The target was a TnsD family Tn7-like transposition protein from Vibrionaceae. Its binding site was a largely helical surface, with hydrophobic side chains in the middle and charged ones around them. A script mutated a 63-residue helical minibinder against it, making each mutant from the best design so far, called the incumbent. All structures and outcomes here were computed, and none was confirmed by experiment.

Target sequence: MFNDHGYSEIIKEVKAKEKVCAVAPKSYFKAGAKSCEEMRERWKLLISTMPIKTARSFSGGGALYAWLYRNDRDWLLAFNRVNHSQLVVRKKKVDWRARDRVLTKHLLSVIERLDSVIEGPRRSKNFLLKQLEDYGTVSKKLNLLPLLSCTLNRYQESIFEFQARRLVITVIKTKQTSEGMSRWQLMRSASLSKERILPIVDSLLDWAVSRSKLK

Starting binder: MTDEEIEKLFKEFMKEFPGVNPEVLKDLMDFMREIMKKVPETSKKRVAKYFKLLVKFEYESRK

The two are predicted to dock like this:
């Protein structure tokens, strides 16, 4: 259920953020020197990882090329002329936009699997990243992976959400054992501390202990 | 989550787990409501899922 709508919602959220950042209409329409410098750097980055022809066909690359052609043509043509015969096709170079989509779909699949299992460590941002291939590179390149970054922020487990999950696990185990456990044994099993436990989670523990005695 | 959304969840749990002890369901829904006041908006769907597991467990253990 989350995965059926999760990818689409992530796409919408990222597009909304890009639209807000891109909606600086005065600077866009004026095409100031700052805008030219930003667009040049974006083009340099794009063709450092793919051939110019591929970059022009990539989502957003065509619009970037068209903008530069209209507003900074001399630079664009000169830069591309120098780099045309040096089309960088390196086996180790990553198409970060395609990688972002693949990793995001993988992460949503991991989240679905984790959601079907109530046990396990906190699903922090770092924990979720470690479930993906090439963690070392991906964690350093999150600025090139907006869909993945958005997904991590959306689905990471908060400390309070983790308390709720630990409580659920503890209550279910208490009822399954039939041996009964003291409140402090339950807190230790759930890794709940007096200093950080939500008061209502604390009260639910009391409720759970009371009910196990009654059967 | 709003009180309306929580009441919708209550009705869905009653429909999905007919015959669960209504006093137990009410207690769990009250605990869930209070936890939802303390957690970020992005956590509320997961919290609802965890309480659904508790309700399901209570429903199955009645037998």
């Amino acid at each position: 259920m989350f995965n059926d709508h999760g990818y689409s919602e992530i796409i919408k959220e990222v597009k909304a953020k890009e639209k807000v950042c891109a909606v600086a209409p005065k600077s866009y329409f004026k095409a100031g020197a700052k805008s030219c410098e930003e667009m040049r750097e974006r083009w340099k980055l794009l063709i450092s990882t793919m051939p110019i022809k591929t970059a022009r066909s990539f989502s957003g690359g065509g619009a970037l090329y068209a903008w530069l052609y209209r507003n900074d043509r001399d630079w664009l043509l000169a830069f591309n002329r120098v780099n045309h015969s040096q089309l960088v096709v390196r086996k180790k170079k990553v198409d970060w936009r395609a990688r972002d989509r693949v990793l995001t779909k993988h992460l949503l699949s991991v989240i679905e699997r984790l959601d079907s299992v109530i046990e396990g460590p906190r699903r922090s941002k770092n924990f979720l990243l470690k479930q993906l291939e090439d963690y070392g590179t991906v964690s350093k390149k999150l600025n090139l992976l907006p869909l993945l970054s958005c997904t991590l922020n959306r689905y990471q487990e908060s400390i309070f959400e983790f308390q709720a999950r630990r409580l659920v696990i503890t209550v279910i185990k208490t009822k399954q054992t039939s041996e009964g456990m003291s409140r402090w044994q339950l807190m230790r099993s759930a890794s709940l501390s007096k200093e950080r436990i939500l008061p209502i989670v604390d009260s639910l523990l009391d409720w759970a202990v009371s009910r196990s005695k009654l059967k | 989550m709003t009180d309306e959304e929580i009441e919708k969840l209550f009705k869905e749990f009653m429909k999905e787990f007919p015959g669960v002890n209504p006093e137990v369901l009410k207690d769990l829904m009250d605990f869930m409501r209070e936890i939802m006041k303390k957690v970020p908006e992005t956590s509320k769907k997961r919290v609802a899922k965890y309480f659904k597991l508790l309700v399901k467990f209570e429903y199955e253990s009645r037998k």

At the start, the binder's second helix lay against target Ile200, Leu204 and Trp207, while its third covered Ala164, Val168 and Val171. Binder Arg46 formed salt bridges with target Asp115 and Glu161. Throughout, residues numbered above 63 belong to the target, and all mutations are in the binder.

## Mutant 1: D27E, S43W

With D27E and S43W, predicted affinity decreased. In the second helix, Asp27 had only grazed target Trp207, whereas the longer glutamate formed a salt bridge with Arg211. In the following loop, Trp43 kept the serine's hydrogen bond and packing with target Glu161. However, binder Tyr50 lost its hydrogen bond to Glu157 and its contact with Ala164, which may have outweighed the new charge pair. Both mutations were dropped.

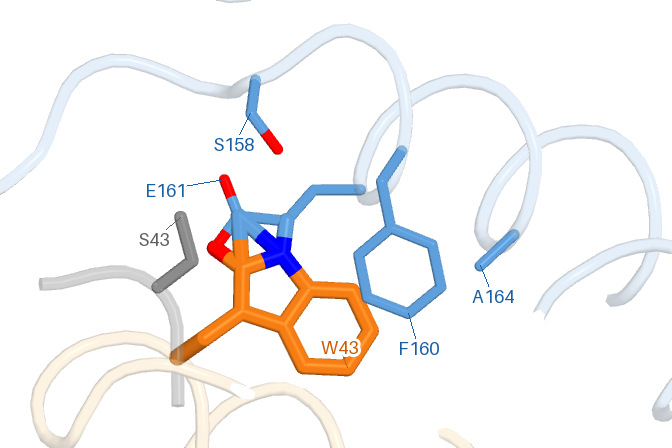
S43W beside target Phe160 and Glu161, with the old side chain in gray, the new one in orange and target residues in blue. The close-ups each come from a single predicted structure, whose polar contacts are dashed; the text goes by what most predictions agree on, which may be fewer bonds.

## Mutant 2: S43K, Y50D

S43K and Y50D left the ranking essentially unchanged. Lys43 formed a salt bridge with target Glu161, touched Tyr155 and hydrogen-bonded to the Gln156 backbone, while binder Arg46 lost its bonds to Glu161 and Tyr155. In the third helix, Asp50 contacted Ile118 and Val168 but gave up the tyrosine's hold on Glu157, Ala164 and Arg165. Gains and losses plausibly cancelled, and the starting design remained the incumbent.

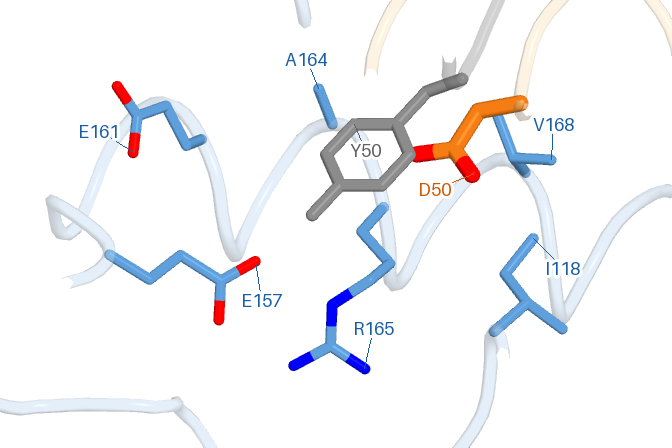
Y50D among target Ile118, Glu157, Ala164, Arg165 and Val168.

## Mutant 3: F31Q, V39N, R46Y, L53F

The combination of F31Q, V39N, R46Y and L53F ranked far lower. No reliable binding arrangement emerged, so only the old contacts offered clues. Polar amides replaced Phe31, which had rested on the target patch around Leu204 and Trp207, and Val39, which had met Phe160. Tyrosine removed the charge of Arg46, and phenylalanine added bulk where Leu53 had touched Ile118. Any of these could have hurt, and none was kept.

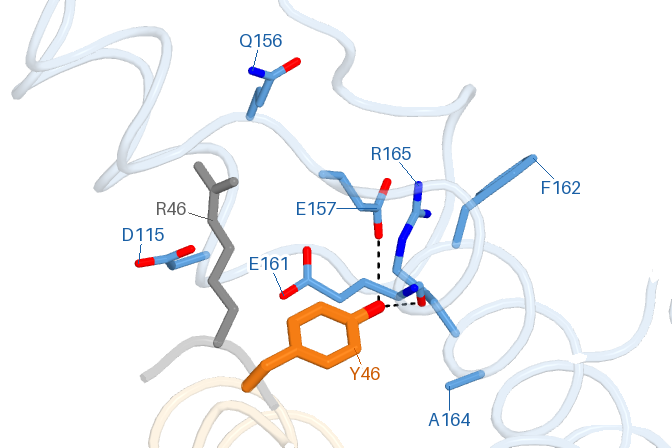
R46Y near target Asp115, Gln156 and Glu161.

## Mutant 4: Y50V, L54Y

Predicted affinity decreased sharply with Y50V and L54Y, and the binder could not be placed with confidence. Valine could not supply the hydrogen bond from Tyr50 to target Glu157. Leu54 had sat against Val168 and Val171, where a tyrosine might have buried its hydroxyl without a partner. Since position 50 had already tolerated aspartate, L54Y was the likelier cause. The pair was discarded.

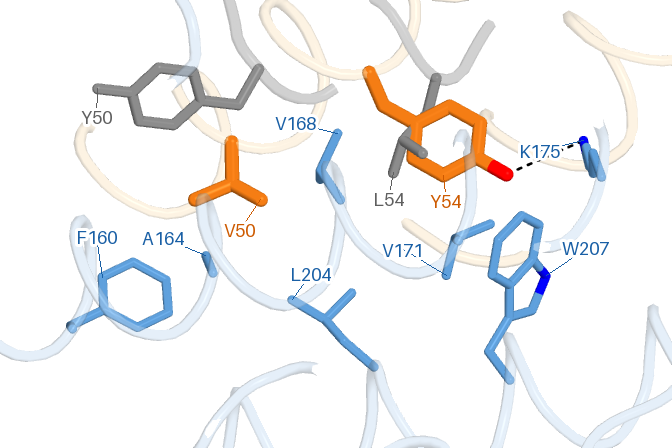
Y50V and L54Y with target Ala164, Val168, Val171, Leu204 and Trp207.

## Mutant 5: F31Y, K52E

The mutant carrying F31Y and K52E ranked higher. Phe31 had contacted target Ile200, Ser203, Leu204 and Trp207, whereas Tyr31 packed only against Ser203. Position 52, in the third helix, made no lasting target contact as either residue. Binder Tyr50 switched its hydrogen bond from Glu157 to the Glu161 backbone, Phe51 left Leu204, and Glu58 lost its salt bridge with Lys175. These contacts did not explain the gain. Both mutations were carried forward in the new incumbent.

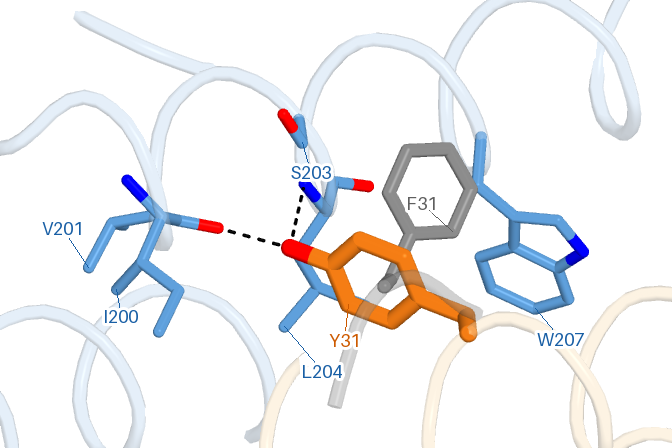
F31Y beside target Ile200, Ser203, Leu204 and Trp207.

## Mutant 6: K38R, K49I

K38R and K49I decreased predicted affinity. At the end of the second helix, Arg38 touched target Ile200 just as the lysine had. In the third, Lys49 had brushed Asp115 and Ser116, and Ile49 now pressed against Asp115. Replacing a positive side chain with hydrocarbon beside a carboxylate may have been unfavorable, though neither mutation was tested alone. The incumbent stayed.

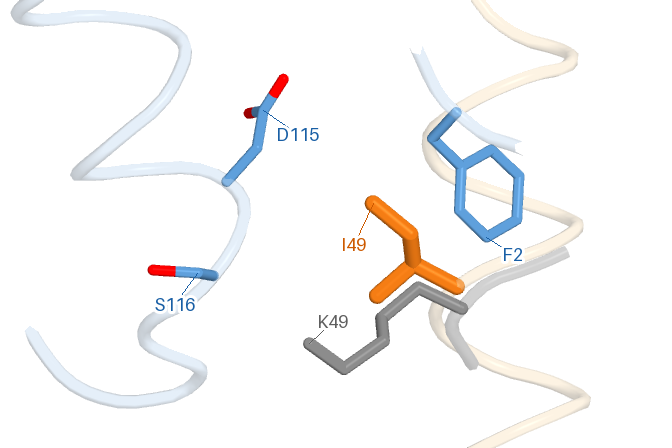
K49I near target Phe2, Asp115 and Ser116.

## Mutant 7: L53G, E58D

Pairing L53G with E58D sent the design far down the ranking. Leu53 had rested on target Ile118, but glycine made only glancing contact with Ile172. Asp58 gained a salt bridge with Arg211, where the glutamate had merely skimmed Trp207. Glycine both removes hydrophobic surface and tends to destabilize helices, a cost that the new charge pair probably could not repay. Neither mutation was retained.

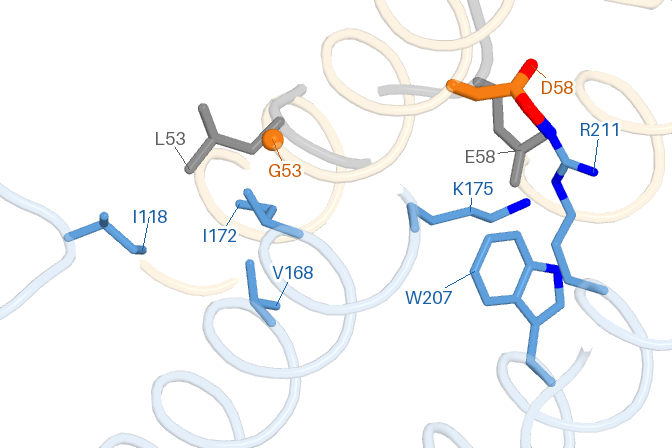
L53G and E58D with target Ile118, Ile172, Trp207 and Arg211.

## Mutant 8: Y50L, E58A

Predicted affinity held about steady with Y50L and E58A. Leu50 preserved the packing against target Ala164, Arg165 and Val168, while losing Ile118 and the hydrogen bond to the Glu161 backbone. Ala58 made no stable contact, but the glutamate had made little in the incumbent. Other contacts came and went, and neither the tyrosine hydroxyl nor the charge at 58 appeared essential. The incumbent kept its place.

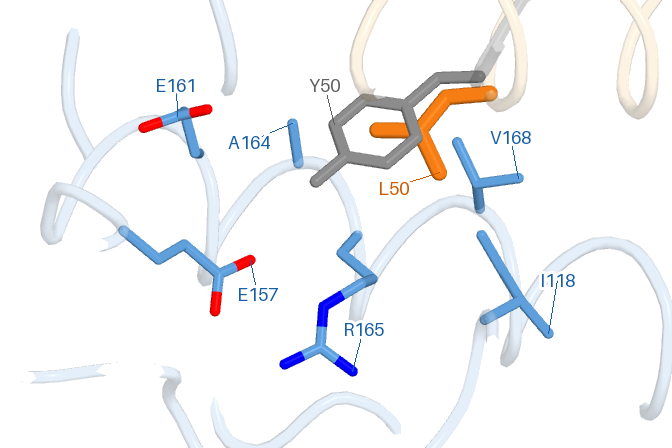
Y50L beside target Glu161, Ala164, Arg165 and Val168.

## Mutant 9: R46M, Y50F

R46M with Y50F ranked much lower and was set aside. Arg46 had bridged target Asp115 and Glu161 and hydrogen-bonded to the Tyr155 backbone. In the mutant the binder shifted, putting Met46 against Phe160 and Ile200. Phe50 kept Val168 but left the tyrosine's place by Ala164 and Arg165 for Leu167, Leu204 and Trp207. The shift suggested that the arginine's polar bonds had helped hold the third helix in register.

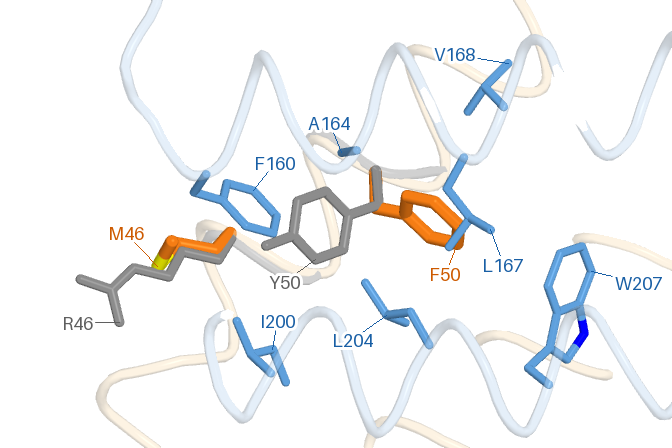
R46M and Y50F, with the binders superposed, near target Phe160, Val168, Ile200, Leu204 and Trp207.

## Mutant 10: V39Y, S61Y

With V39Y and S61Y, predicted affinity increased greatly. In the loop, Val39 had touched only target Phe160, and tyrosine reached Ile200 as well. Near the end of the third helix, Ser61 had lacked a steady partner, while Tyr61 lay against Lys175 and Gln176. Binder Val24 and Asp27 also gained contact with Trp207, although some contacts around the loop were lost. The larger rings probably helped by covering more surface at opposite ends of the site, but their separate shares were unknown. Both entered the incumbent.

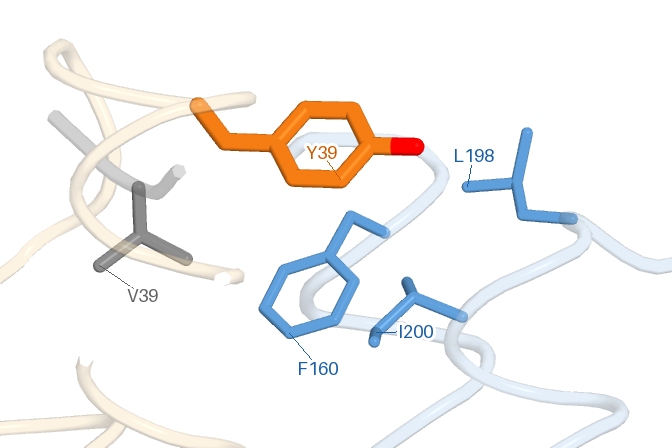
V39Y with target Phe160, Leu198 and Ile200.

## Mutant 11: V24D, Y50I, L54F, E60D

Together, V24D, Y50I, L54F and E60D ranked higher, and all were carried forward. In the second helix, Asp24 gave up the valine's contact with target Trp207 but formed a salt bridge with Arg211. Ile50 retained Ala164, Arg165 and Val168 while releasing Ile118 and Glu161. Where Leu54 had met Val168 and Val171, Phe54 spanned Leu167, Val168, Leu204 and Trp207. Position 60, previously unengaged, made a backbone hydrogen bond to Gln176, and binder Phe57 gained Met181, Trp207 and Ala208.

No single mutation could be credited. Still, a ring without a hydroxyl plausibly suited the hydrophobic surroundings of position 54 better than the tyrosine of mutant 4.

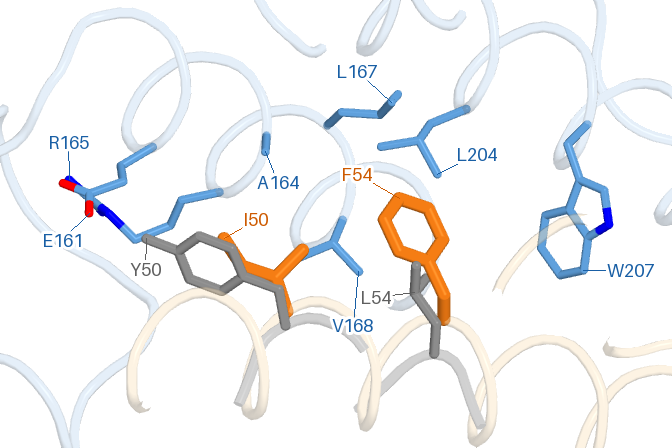
Y50I and L54F among target Ala164, Leu167, Val168, Leu204 and Trp207.

## Mutant 12: L9W, A48L, F57I, R62L

A large decrease in predicted affinity followed L9W, A48L, F57I and R62L. In the first helix, Trp9 touched target Phe2 as leucine had, and Leu48 firmed up the alanine's faint contact with that residue. Ile57 kept Val171 but traded the ring's contacts with Met181, Trp207, Ala208, Arg211 and Ser212 for Ile172 and Lys175. Leu62 lost the arginine's hydrogen bonds to the Arg211 and Leu214 backbones. The losses at 57 and 62 seemed the likeliest causes, even though a close pairing of positive charges was relieved. The incumbent stood.

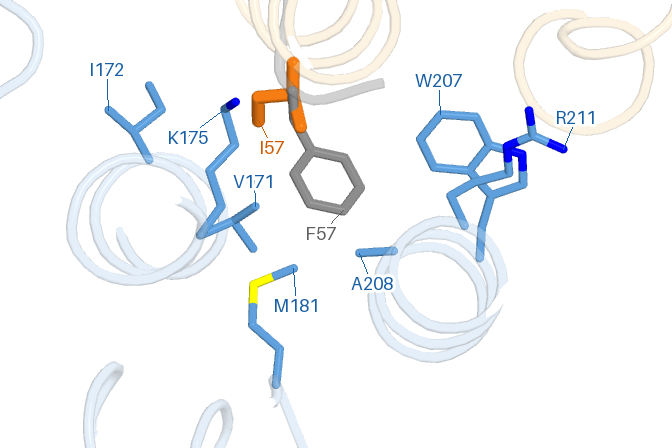
F57I with target Val171, Ile172, Lys175, Met181 and Trp207.

## Mutant 13: Y39Q, F57H

Y39Q plus F57H ranked far below the incumbent. Tyr39 had covered target Phe160, Leu198 and Ile200, whereas glutamine scarcely reached Phe160. His57, like the isoleucine before it, settled against Val171, Ile172 and Lys175, away from Met181 and Trp207. Both positions apparently benefited from large, mostly nonpolar rings, although their effects were not separated. The mutations were dropped.

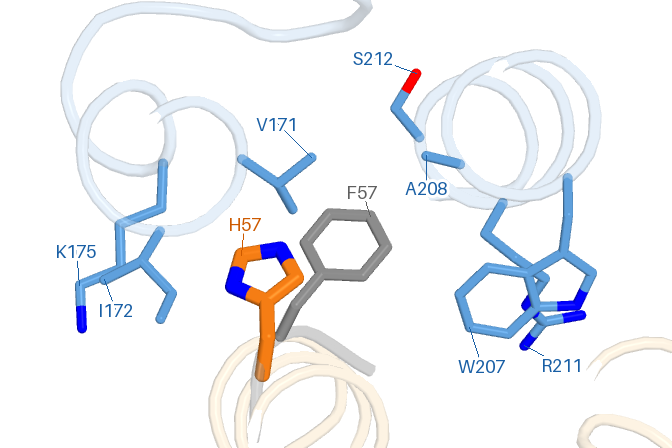
F57H near target Val171, Ile172, Lys175 and Trp207.

## Mutant 14: K8I, I35L

K8I and I35L decreased predicted affinity steeply, leaving no dependable model of the complex. Lys8, in the first helix, had made no regular target contact, while Ile35, in the second, had sat against Phe160 and Ile200. Leucine's different branching may have fitted poorly, or Ile8 may have disturbed the binder itself. The contacts could not settle this, and neither mutation was kept.

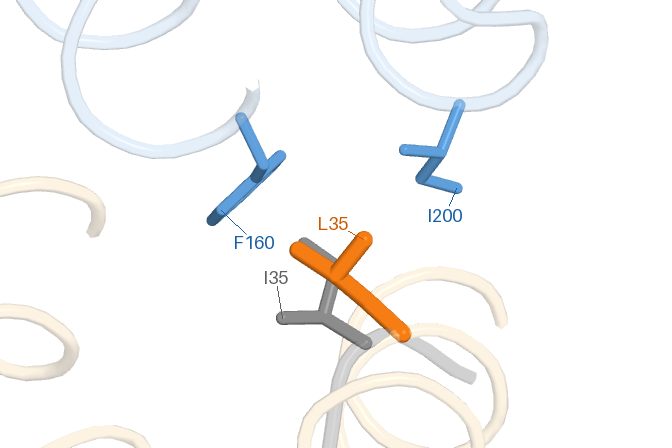
I35L, with the binders superposed, beside target Phe160 and Ile200.

## Mutant 15: L9M, T42H

The L9M and T42H mutant ranked much lower, and its position on the target was uncertain. Binder Leu9 had touched target Phe2, and Thr42 in the loop had nestled against Phe160 and Glu161. Histidine may have been too bulky there, but a contribution from Met9 could not be excluded. The incumbent was unchanged.

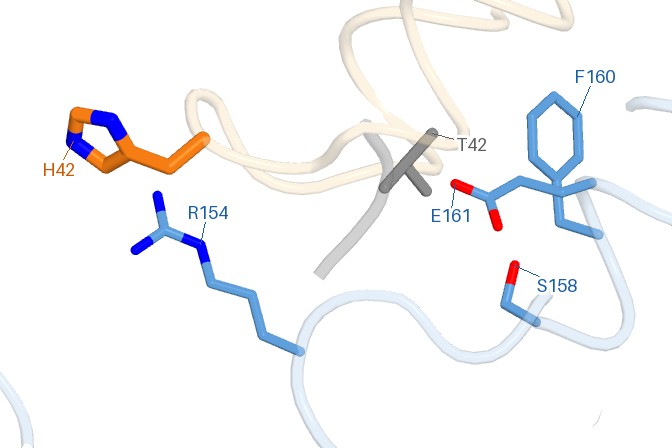
T42H, with the binders superposed, near target Arg154, Ser158, Phe160 and Glu161.

## Mutant 16: K49A, F54N

After K49A and F54N, predicted affinity was far lower, and no trustworthy bound structure emerged. Lys49 had only brushed target Ile118, but Phe54 had lain among Leu167, Val168, Leu204 and Trp207. Putting a small polar amide in that hydrophobic center was the more probable cause. This pair was also discarded.

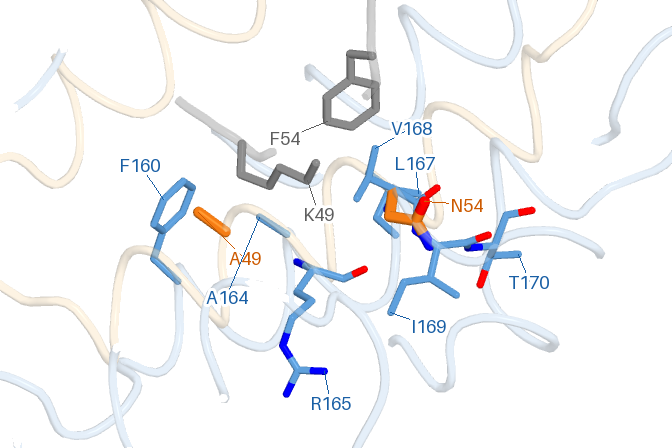
F54N and K49A, with the binders superposed, near target Ala164, Leu167 and Val168.

## Mutant 17: K8R, L9M, R46E, Y61N

Combining K8R, L9M, R46E and Y61N gave a far lower rank, so the incumbent stayed. The binder adopted a different orientation, with Glu46 against target Phe160 instead of the arginine's partners Asp115 and Glu161. Repulsion from those acids was a reasonable explanation. However, Asn61 also lost the tyrosine's contacts with Gln176 and Ser212, and binder Met9 parted from target Phe2. Position 8 still had no steady partner.

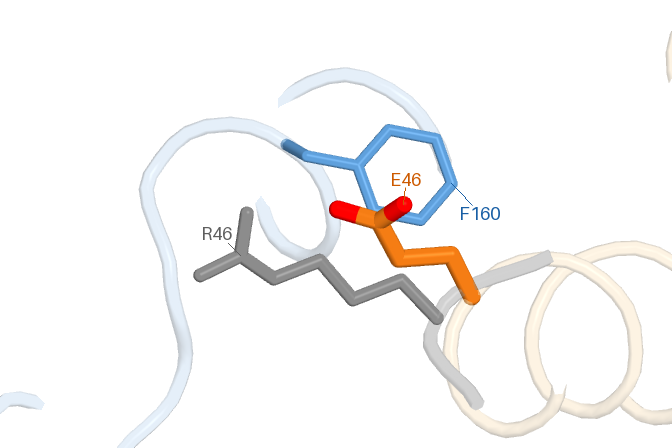
R46E, with the binders superposed, beside target Phe160.

## What the predictions favored

The best design was mutant 11, which ranked far above the start and had a confidently predicted interface. It carried V24D, F31Y, V39Y, Y50I, K52E, L54F, E60D and S61Y.

Final binder: MTDEEIEKLFKEFMKEFPGVNPEDLKDLMDYMREIMKKYPETSKKRVAKIFELFVKFEYDYRK

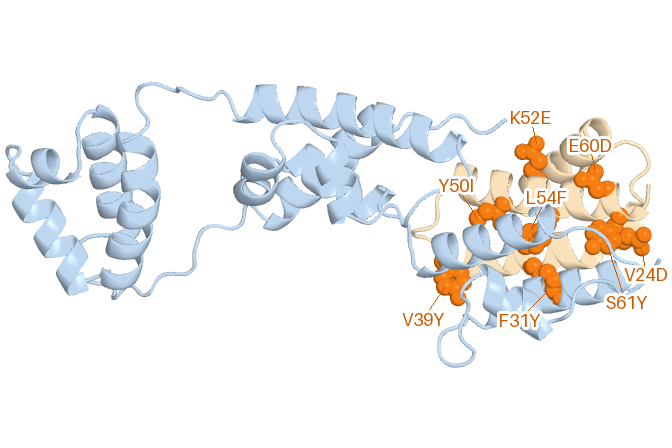
The whole final complex, with the target in pale blue, the binder in pale orange and side chains that differ from the start as orange spheres.

Because mutations always came in groups, preferences at single positions remained inferences. The predictions favored a hydrophobic face on the binder's third helix: phenylalanine at 54 and 57 against the target surface around Val168, Val171 and Trp207, supported by leucine at 53. Position 50 was more forgiving, and isoleucine sufficed. Binder Tyr31, Ile35 and Tyr39 covered the patch around target Ile200 and Phe160, with a compact Thr42 nearby, while Tyr61 extended the opposite end to Gln176 and Ser212.

Among charged residues, the predictions most clearly favored arginine at 46, facing target Asp115 and Glu161, since every mutant that replaced it ranked far lower. Binder Asp24 and Glu58 paired with target Arg211, but a new salt bridge there did not guarantee a gain. The changes to avoid were removing the positive charge at 46, placing glycine at 53, introducing polar groups at 54, and swapping the rings at 39 or 57 for smaller or more polar side chains.